The target is a proteophosphoglycan from Sphingomonadales, possibly a single domain of it.

Target sequence: MPYEPPPELSGLSLAEIAELAAARKLPPVAQWEPAHVDDSHMRIAADGRWFHEDGEIRRPAMVRAFAALLTRDKEGRHWLVTPSQKLSIEVEDAAFIAVDLKREGSDIAFRLNTDDLVIAGPDHPIRSHGDPDTPALYLRVRNGTEARLNRSTYAQLVEIALENEELAVTSGGASFPLVPA

Starting binder: HISDELRLIVFYLVNYAREPKLYDVNMFMEVVYEAPEEDLKQLKISPSMSVDTIKKRVIEFYEKNVKQ

Computed backbone of the complex, before any changes:
């Protein structure tokens, strides 16, 4: 069946976004305990492009397929996990890029460069890092991985945060400061 | 001659094809659907084939040409 990307966030209600996110079937990578550890020879650049050795992986289906296998351990190392193999992968900044958001009521949904839809909340927190004047913002995705907010998504989120004077946003019943402590 | 792109396609599909538990078959078929015609020809598969036939042919290709 040909791939059909989700509609743009502007055309979806939060309820529809939640339904699409819940309907996503992902490989159960956290359940696998592969015996073989090796190197994928792959790299995710800071802008979200994927490379294998000297060549860019340009096909969106391949990027989505490999991204579904990603994990990030507590030491910050990234892995592609299959039932038999655990392959290291270099990630320059974050494994995903958040490229759009929609706020509806007290919830905020994000679209990633892989067409993943994620609603921020306790299971998908937003964190800040780096220079307090120009922090980087990250959204937790799955299996320890994060999405870096791109410039336009960052700007949109800051505008929402300015509504409450404390530079924080609320989603999923939780509050997330946008400046490092 | 096996291109880098074909090697990546085979790697992904073989790992799915050998897993007995079903997870998103749609993602498996998305890779097949988007693959270049020349790669599909080398694998002797097409998107119109059954998933079981595609699995069998990808495994045969891997064992003959990649695994050695």
């Amino acid at each position: 069946m040909p791939y059909e990307p989700p509609p743009e966030l502007s055309g979806l209600s939060l309820a529809e976004i939640a339904e699409l996110a819940a309907a996503r079937k992902l490989p159960p990578v956290a359940q696998w305990e592969p015996a073989h550890v090796d190197d994928s020879h792959m790299r995710i650049a800071a802008d979200g492009r994927w490379f294998h050795e000297d060549g860019e992986i340009r096909r969106p289906a391949m990027v989505r397929a490999f991204a579904a296998l990603l994990t990030r351990d507590k030491e910050g190392r990234h892995w592609l996990v299959t039932p038999s193999q655990k392959l290291s992968i270099e990630v320059e900044d974050a494994a995903f890029i958040a490229v759009d958001l929609k706020r509806e009521g007290s919830d905020i949904a994000f679209r990633l460069n892989t067409d993943d839809l994620v609603i921020a909340g306790p299971d998908h927190p937003i964190r800040s890092h780096g220079d307090p004047d120009t922090p980087a913002l990250y959204l937790r995705v799955r299996n320890g991985t994060e999405a870096r907010l791109n410039r336009s998504t960052y700007a949109q989120l800051v505008e929402i945060a300015l509504e409450n004077e404390e530079l924080a946003v609320t989603s999923g019943g939780a509050s997330f400061p946008l400046v490092p402590a | 001659h096996i291109s880098d792109e074909l090697r990546l396609i085979v790697f992904y599909l073989v790992n799915y094809a050998r897993e007995p538990k079903l997870y998103d078959v749609n993602m498996f078929m998305e890779v097949v659907y988007e693959a270049p015609e020349e790669d599909l020809k080398q694998l002797k598969i097409s998107p119109s084939m059954s998933v079981d036939t595609i699995k069998k042919r990808v495994i045969e290709f891997y064992e003959k040409n990649v695994k050695q």

All structures and effects described here come from computation, not from experiment.

Would Y33E in the binder be expected to help or hurt the interaction with the target?

Result: Help. The mutant is predicted to bind better and becomes the current lead. In the binder's second helix, Y33 rests against target P2, whereas E33 lies against target M1 and hydrogen-bonds to its backbone. A flexible polar side chain may suit this end of the target better than a bulky ring.

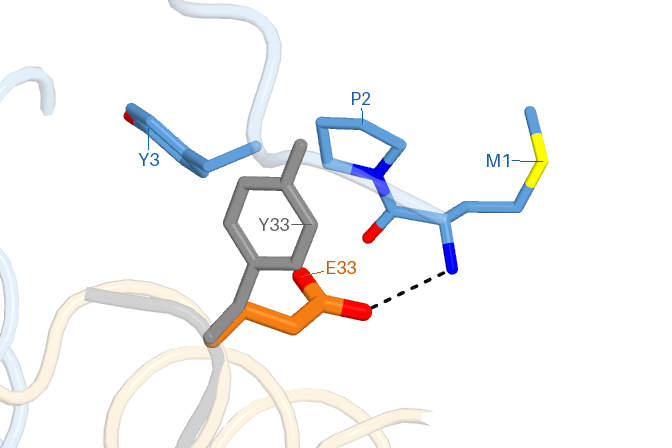
Y33E beside target M1, P2 and Y3, with the old side chain gray, the new one orange and target residues blue. In every panel, a dashed line is a polar contact in that particular model; a bond that most other predictions lack is treated as absent in the text.

How is predicted binding affected by Y23R together with E33R?

Result: Negatively, and by a lot. The binder's loop residue Y23 sits against target W32 and P83, while arginine only grazes target P28 and Q31. R33 also gives up the hydrogen bond to target M1. Losing the aromatic packing probably matters, but either mutation could be responsible.

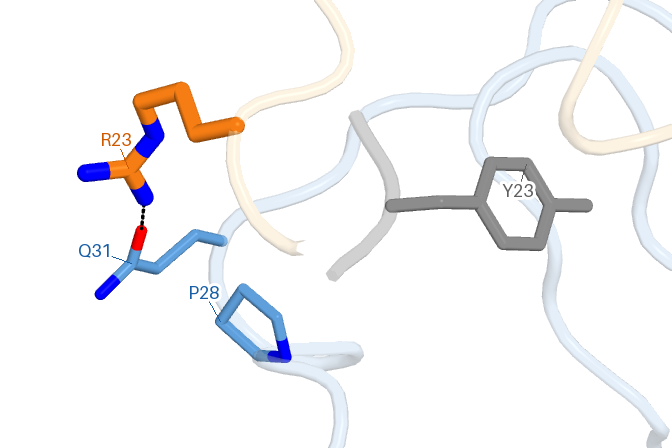
Y23R near target P28 and Q31, with the old binder overlaid on the new pose.

Is the interaction likely to be reinforced by E5Y, I9E and M27D?

Result: No, likely badly undermined. The mutant has no reliably predicted binding position. In the current lead, E5 forms a salt bridge with target R59, while I9 and M27 touch target M62 and A65, respectively. Removing a charge pair while putting acids against nonpolar side chains is a plausible cause.

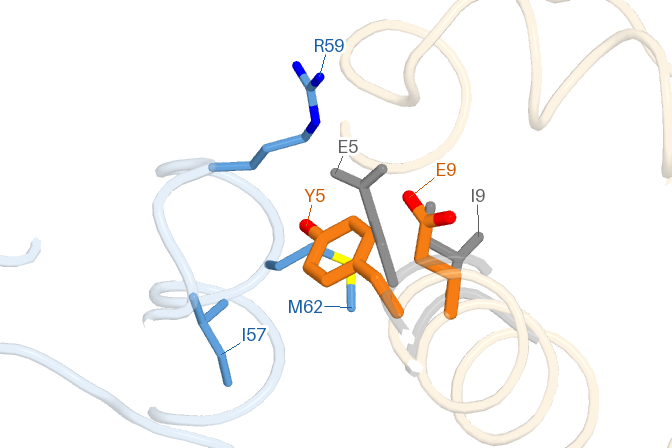
E5Y and I9E overlaid on the earlier pose, near target I57, R59 and M62.

Is the mutant with F11Y and E30D a better predicted binder than the current lead?

Result: No, it's predicted to be poorer. Y11, in the binder's first helix, keeps the ring contacts with target F66 and L87, reaches T82 and hydrogen-bonds to Q85. The shorter D30 still touches target Y3 but loses the salt bridge to target R64. That loss may outweigh the new bond, though the added hydroxyl could carry its own cost.

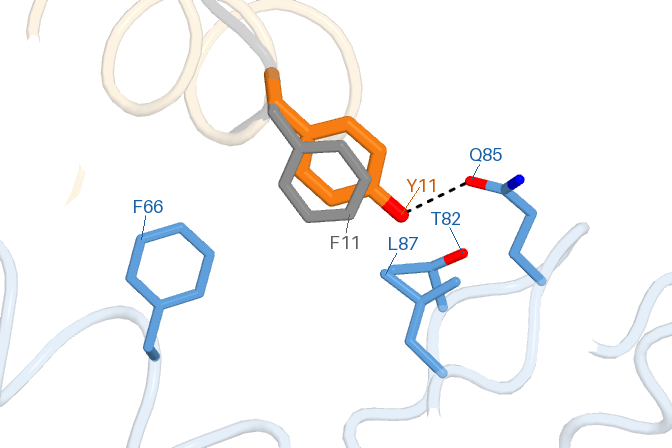
F11Y among target F66, T82, Q85 and L87.

Would N15Q, E19H and L22E help or hurt the modelled interaction?

Result: Help, and all three join the current lead. Binder positions 15 and 19 keep their respective contacts with target T82 and P83. In the binder's loop, E22 stays against target W32, adds a hydrogen bond to it and trades target P83 for P28. Neighboring Y23 gains target P27 and L69. The loop seems to fit better, but no single mutation can take the credit.

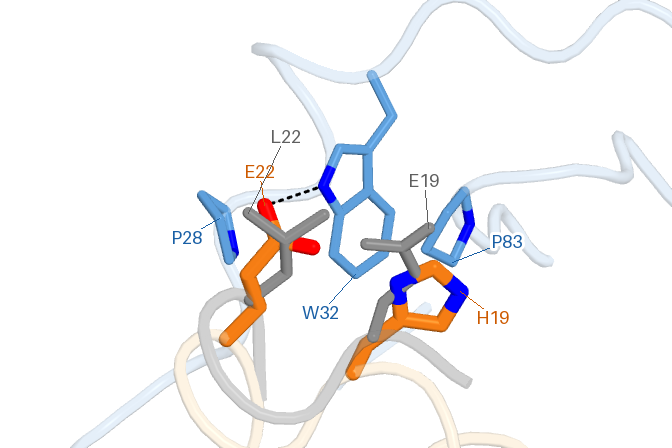
L22E and E19H beside target P28, W32 and P83.

How do R18K, D39H and K55R affect computed binding?

Result: Negatively, so they are dropped. These positions lie in the binder's first, third and fourth helices, and none touches the target consistently before or after. Contacts come and go elsewhere, with binder M27 leaving target R64 and A65, but no direct contact explains the decline.

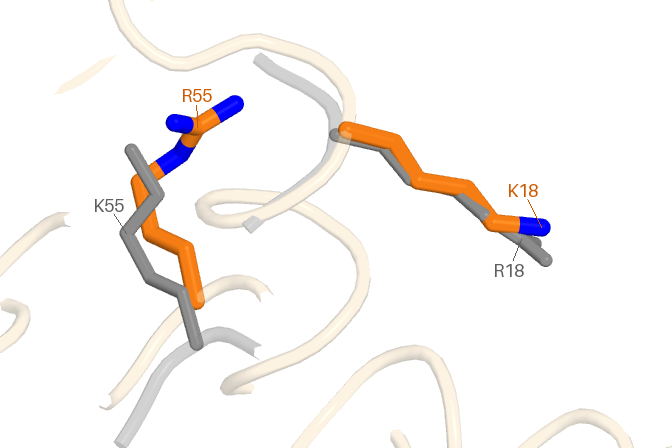
R18K and K55R, with no target residue close enough to draw.

Are V14L and E33Q likely to reinforce the interaction?

Result: Yes, it is likely reinforced, and both are carried forward. Position 14, in the binder's first helix, has no lasting target contact with either side chain. Q33 keeps the hydrogen bond to the backbone of target M1 without the negative charge, and binder M27 picks up target A61. Leucine's preference for helices might contribute, but the contacts offer no clear explanation.

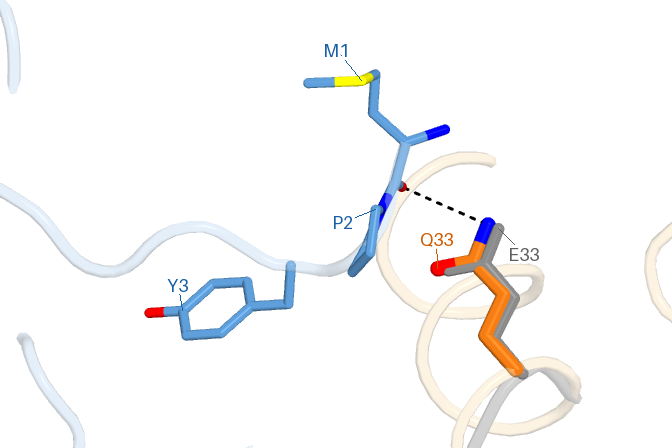
E33Q beside target M1, P2 and Y3.

Is the I2L version expected to bind better than the current lead?

Result: No, they're predicted to be on par, so I2 stays. This residue sits in a loop at the start of the binder, where neither of these similar hydrophobic side chains makes stable contact with the target.

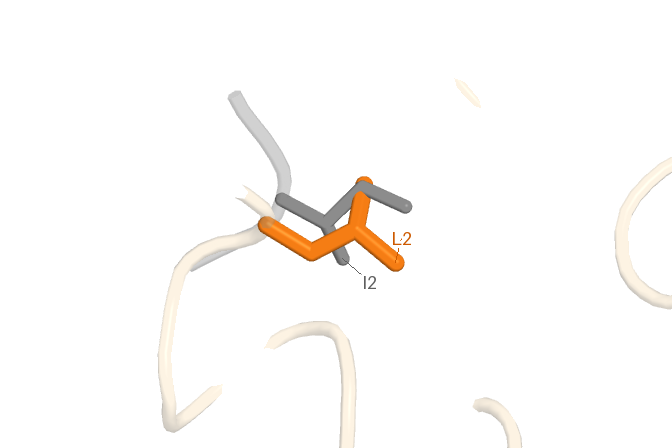
I2L, with no target residue near enough to show.

Would M27I, Q33E and N65Y be expected to help or hurt?

Result: Hurt, severely. From the binder's second helix, M27 spans target A61, R64 and A65, while the shorter, branched isoleucine reaches only A65. E33 keeps the bond to target M1, and binder position 65 has no regular target partner either way. Binder E22 also loses its hydrogen bond to target W32. Methionine's reach may matter, although its effect isn't isolated.

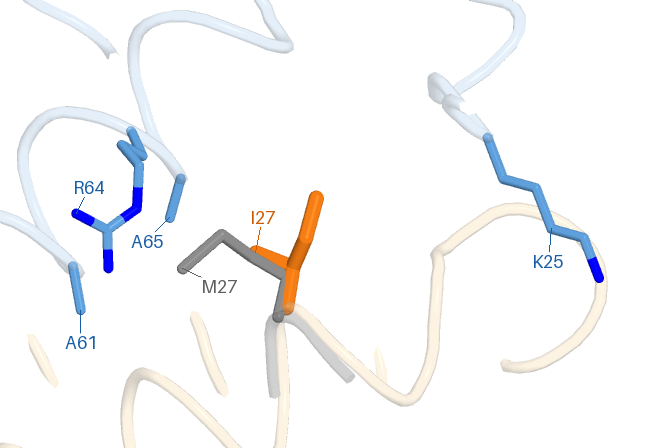
M27I near target K25, A61, R64 and A65.

How is modelled binding affected by D4E, E5L and Y12R?

Result: Very negatively. The binder's first helix loses both the D4 hydrogen bond to target H52 and the E5 salt bridge to target R59, and the binder shifts. E4 ends up near the like charge of target D38, L5 meets target M42, H52 and F66, and R12 bonds to the backbone of target A65. These new contacts apparently cannot make up for pulling binder L8 off target H52 and I57, and binder F11 off target F66.

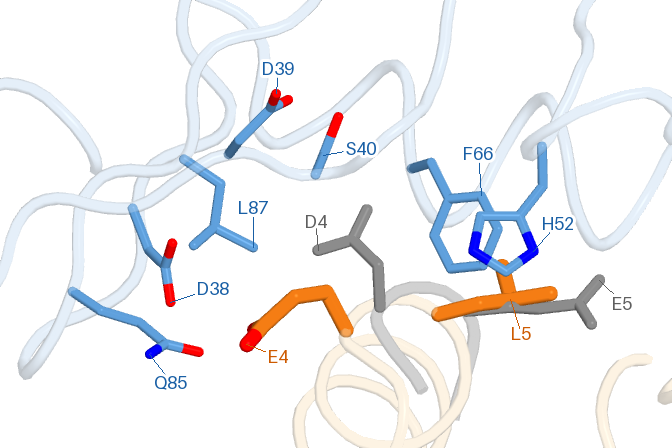
D4E and E5L near target D38, S40, H52 and F66, with the old binder overlaid on the new pose.

Is the interaction likely to be reinforced by H19K and E34L?

Result: No, likely greatly weakened, with no dependable placement on the target. In the current lead, H19 touches target P83, while E34 lies along target R59, P60 and A61 and accepts a hydrogen bond from the A61 backbone. A leucine side chain can neither make that bond nor complement the nearby arginines, though H19K may share the blame.

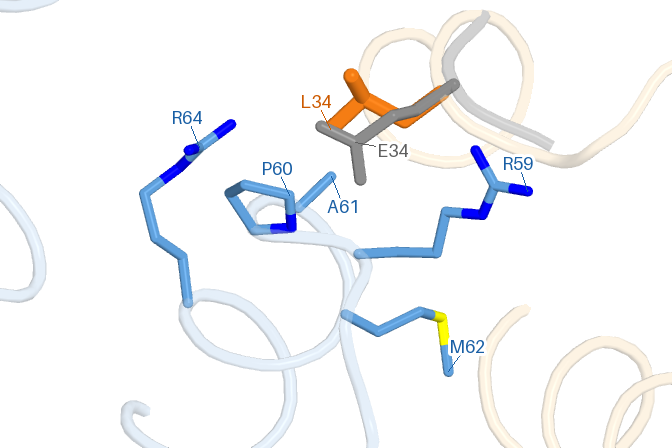
E34L overlaid on the earlier pose, beside target R59, P60, A61, M62 and R64.

Does the mutant with P20Q, E22R and D24N beat the current lead in predicted binding?

Result: No, it's predicted to be a far poorer binder. All three mutations lie in the binder's loop. R22 still touches target W32 but loses the hydrogen bond and swaps target P28 for P83, while N24 adds a bond to the backbone of target K25. Position 20 makes no consistent target contact, yet removing its proline could loosen the loop. The added positive charge may also be unwelcome near target K25.

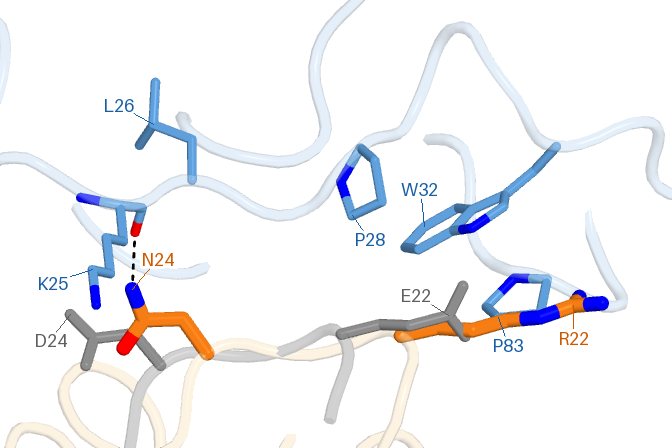
E22R and D24N near target K25, P28, W32 and P83.

Would P36K help or hurt the predicted interaction?

Result: Neither, really, and P36 stays. Both side chains touch target R59 from the loop after the binder's second helix. Lysine brings a like charge close to that arginine, while binder E34 gains a backbone hydrogen bond to it. The effects may cancel, or both may be small.

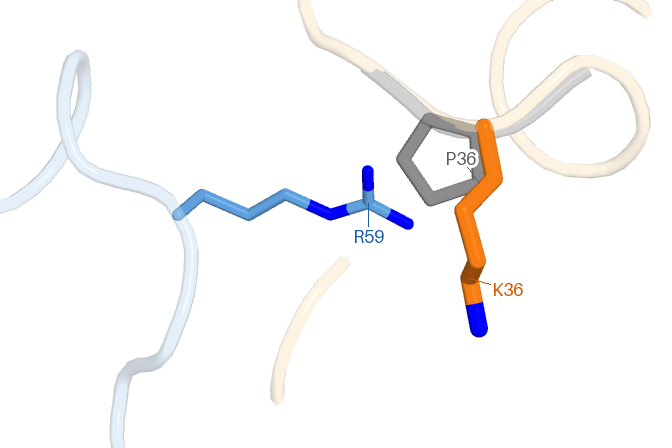
P36K beside target R59.

How is computed binding affected by H19I?

Result: Negatively, by a wide margin. Isoleucine touches target P83 just as histidine does, so that contact doesn't explain it. Elsewhere, despite some gains, binder I9 leaves target M62, binder F11 leaves target T82, and binder E22 loses its bond to target W32. Histidine may support a loop shape that a branched hydrophobic residue disturbs.

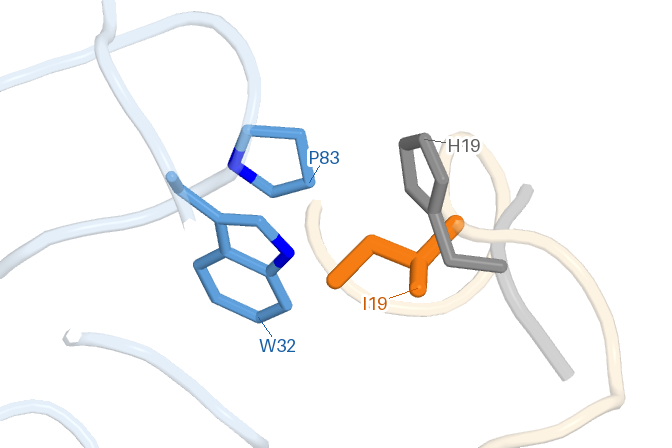
H19I near target W32 and P83.

Is Q33S likely to strengthen the interaction?

Result: No, it is likely left as is, and Q33 stays. Serine only brushes target M1 and no longer hydrogen-bonds to its backbone. That bond therefore looks dispensable, and the earlier gain from Y33E may owe more to removing tyrosine than to adding a bond.

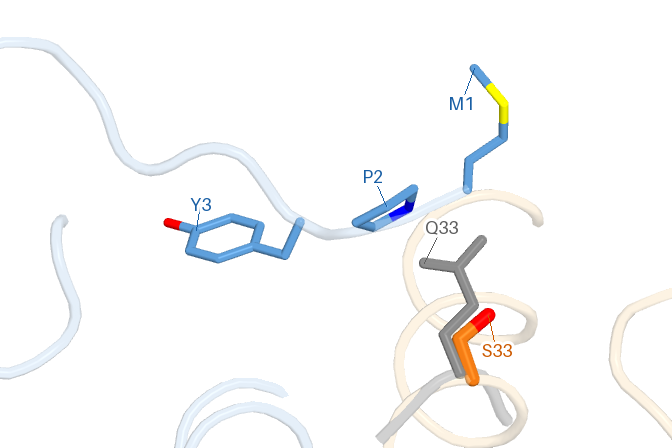
Q33S beside target M1, P2 and Y3.

Is the version with E5M, F11I and Q33M a better predicted binder than the current lead?

Result: No, it's predicted to be much poorer. M5 exchanges the salt bridge with target R59 for contact with target H52 and F66. I11 leaves target F66 and L87 for W32 and P83, and M33 hardly reaches target M1. The binder shifts, taking its L8 away from target H52 and I57. This echoes the mutant containing E5L, suggesting that E5 helps hold the first helix in place.

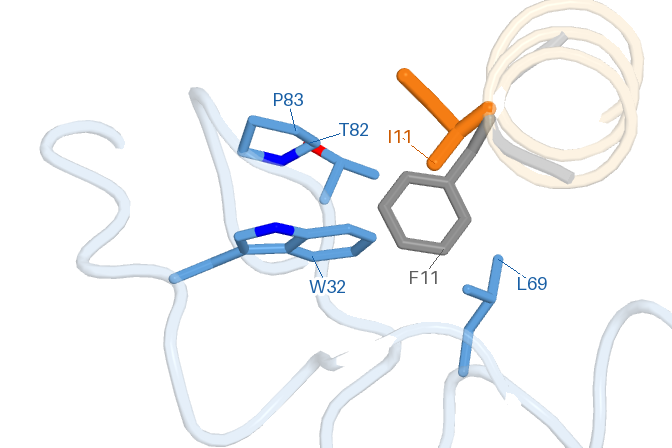
F11I near target W32, L69, T82 and P83, with the old binder overlaid on the new pose.

Would E22K, D24F and M27Y be expected to help or hurt the interaction?

Result: Hurt. F24 moves from target K25 to P27, W32 and L69, and Y27 spreads over a broad patch, hydrogen-bonding to target R24. But K22 lets go of target P28 and W32, and binder L8 loses target F66. The new aromatic contacts seem not to repay the loss of established ones.

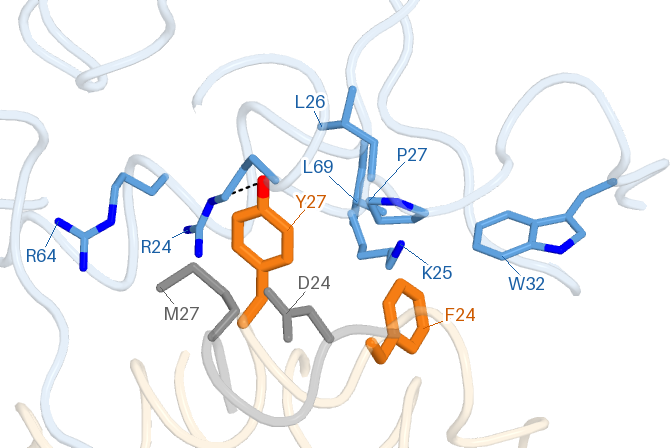
M27Y and D24F among target R24, K25, P27, W32, R64 and L69.

How is predicted binding affected by E22D?

Result: It isn't, really, so E22 stays. The shorter aspartate loses the hydrogen bond to target W32 but still nestles against target P28 and W32. Packing or negative charge probably matters more here than that bond, whose loss alone is thus unlikely to explain the earlier declines.

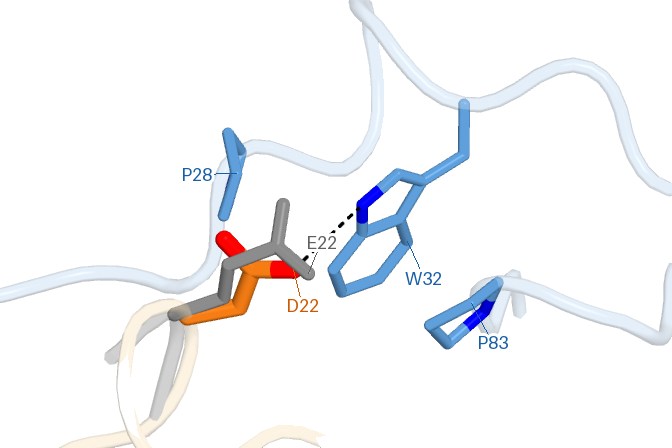
E22D beside target P28, W32 and P83.

The best design overall carries V14L, N15Q, E19H, L22E and Y33Q. It has a confidently modelled interface and is predicted to bind far better than the starting binder.

Final binder: HISDELRLIVFYLLQYARHPKEYDVNMFMEVVQEAPEEDLKQLKISPSMSVDTIKKRVIEFYEKNVKQ

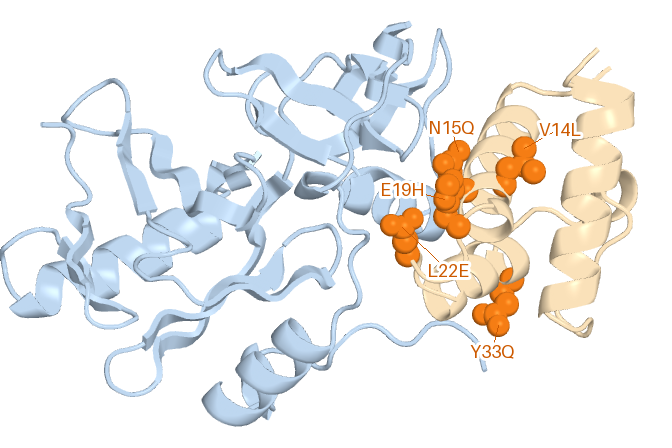
The final complex, with the target pale blue, the binder pale orange and side chains that differ from the start as orange spheres.

For this target, the predictions favor a first helix with hydrophobic L8 and F11 over target I57, F66 and L87, flanked by D4 bonding to target H52 and E5 pairing with target R59. In the binder's loop, they favor histidine at 19, an acid of either length at 22 and aromatic Y23, gathered around target W32 and P83. In the second helix, they favor flexible M27 against target A61, R64 and A65, and glutamates at 30 and 34 to reach target R64 and the A61 backbone. Binder position 33 does well with a neutral polar residue such as glutamine or serine.

The predictions argue against isoleucine at binder position 19 and tyrosine at 33, both judged from single mutations. Less certainly, because the mutations come in groups, they also argue against positive charges at 22 or 23, hydrophobic replacements for E5 or E34, and shorter side chains at 27 or 30.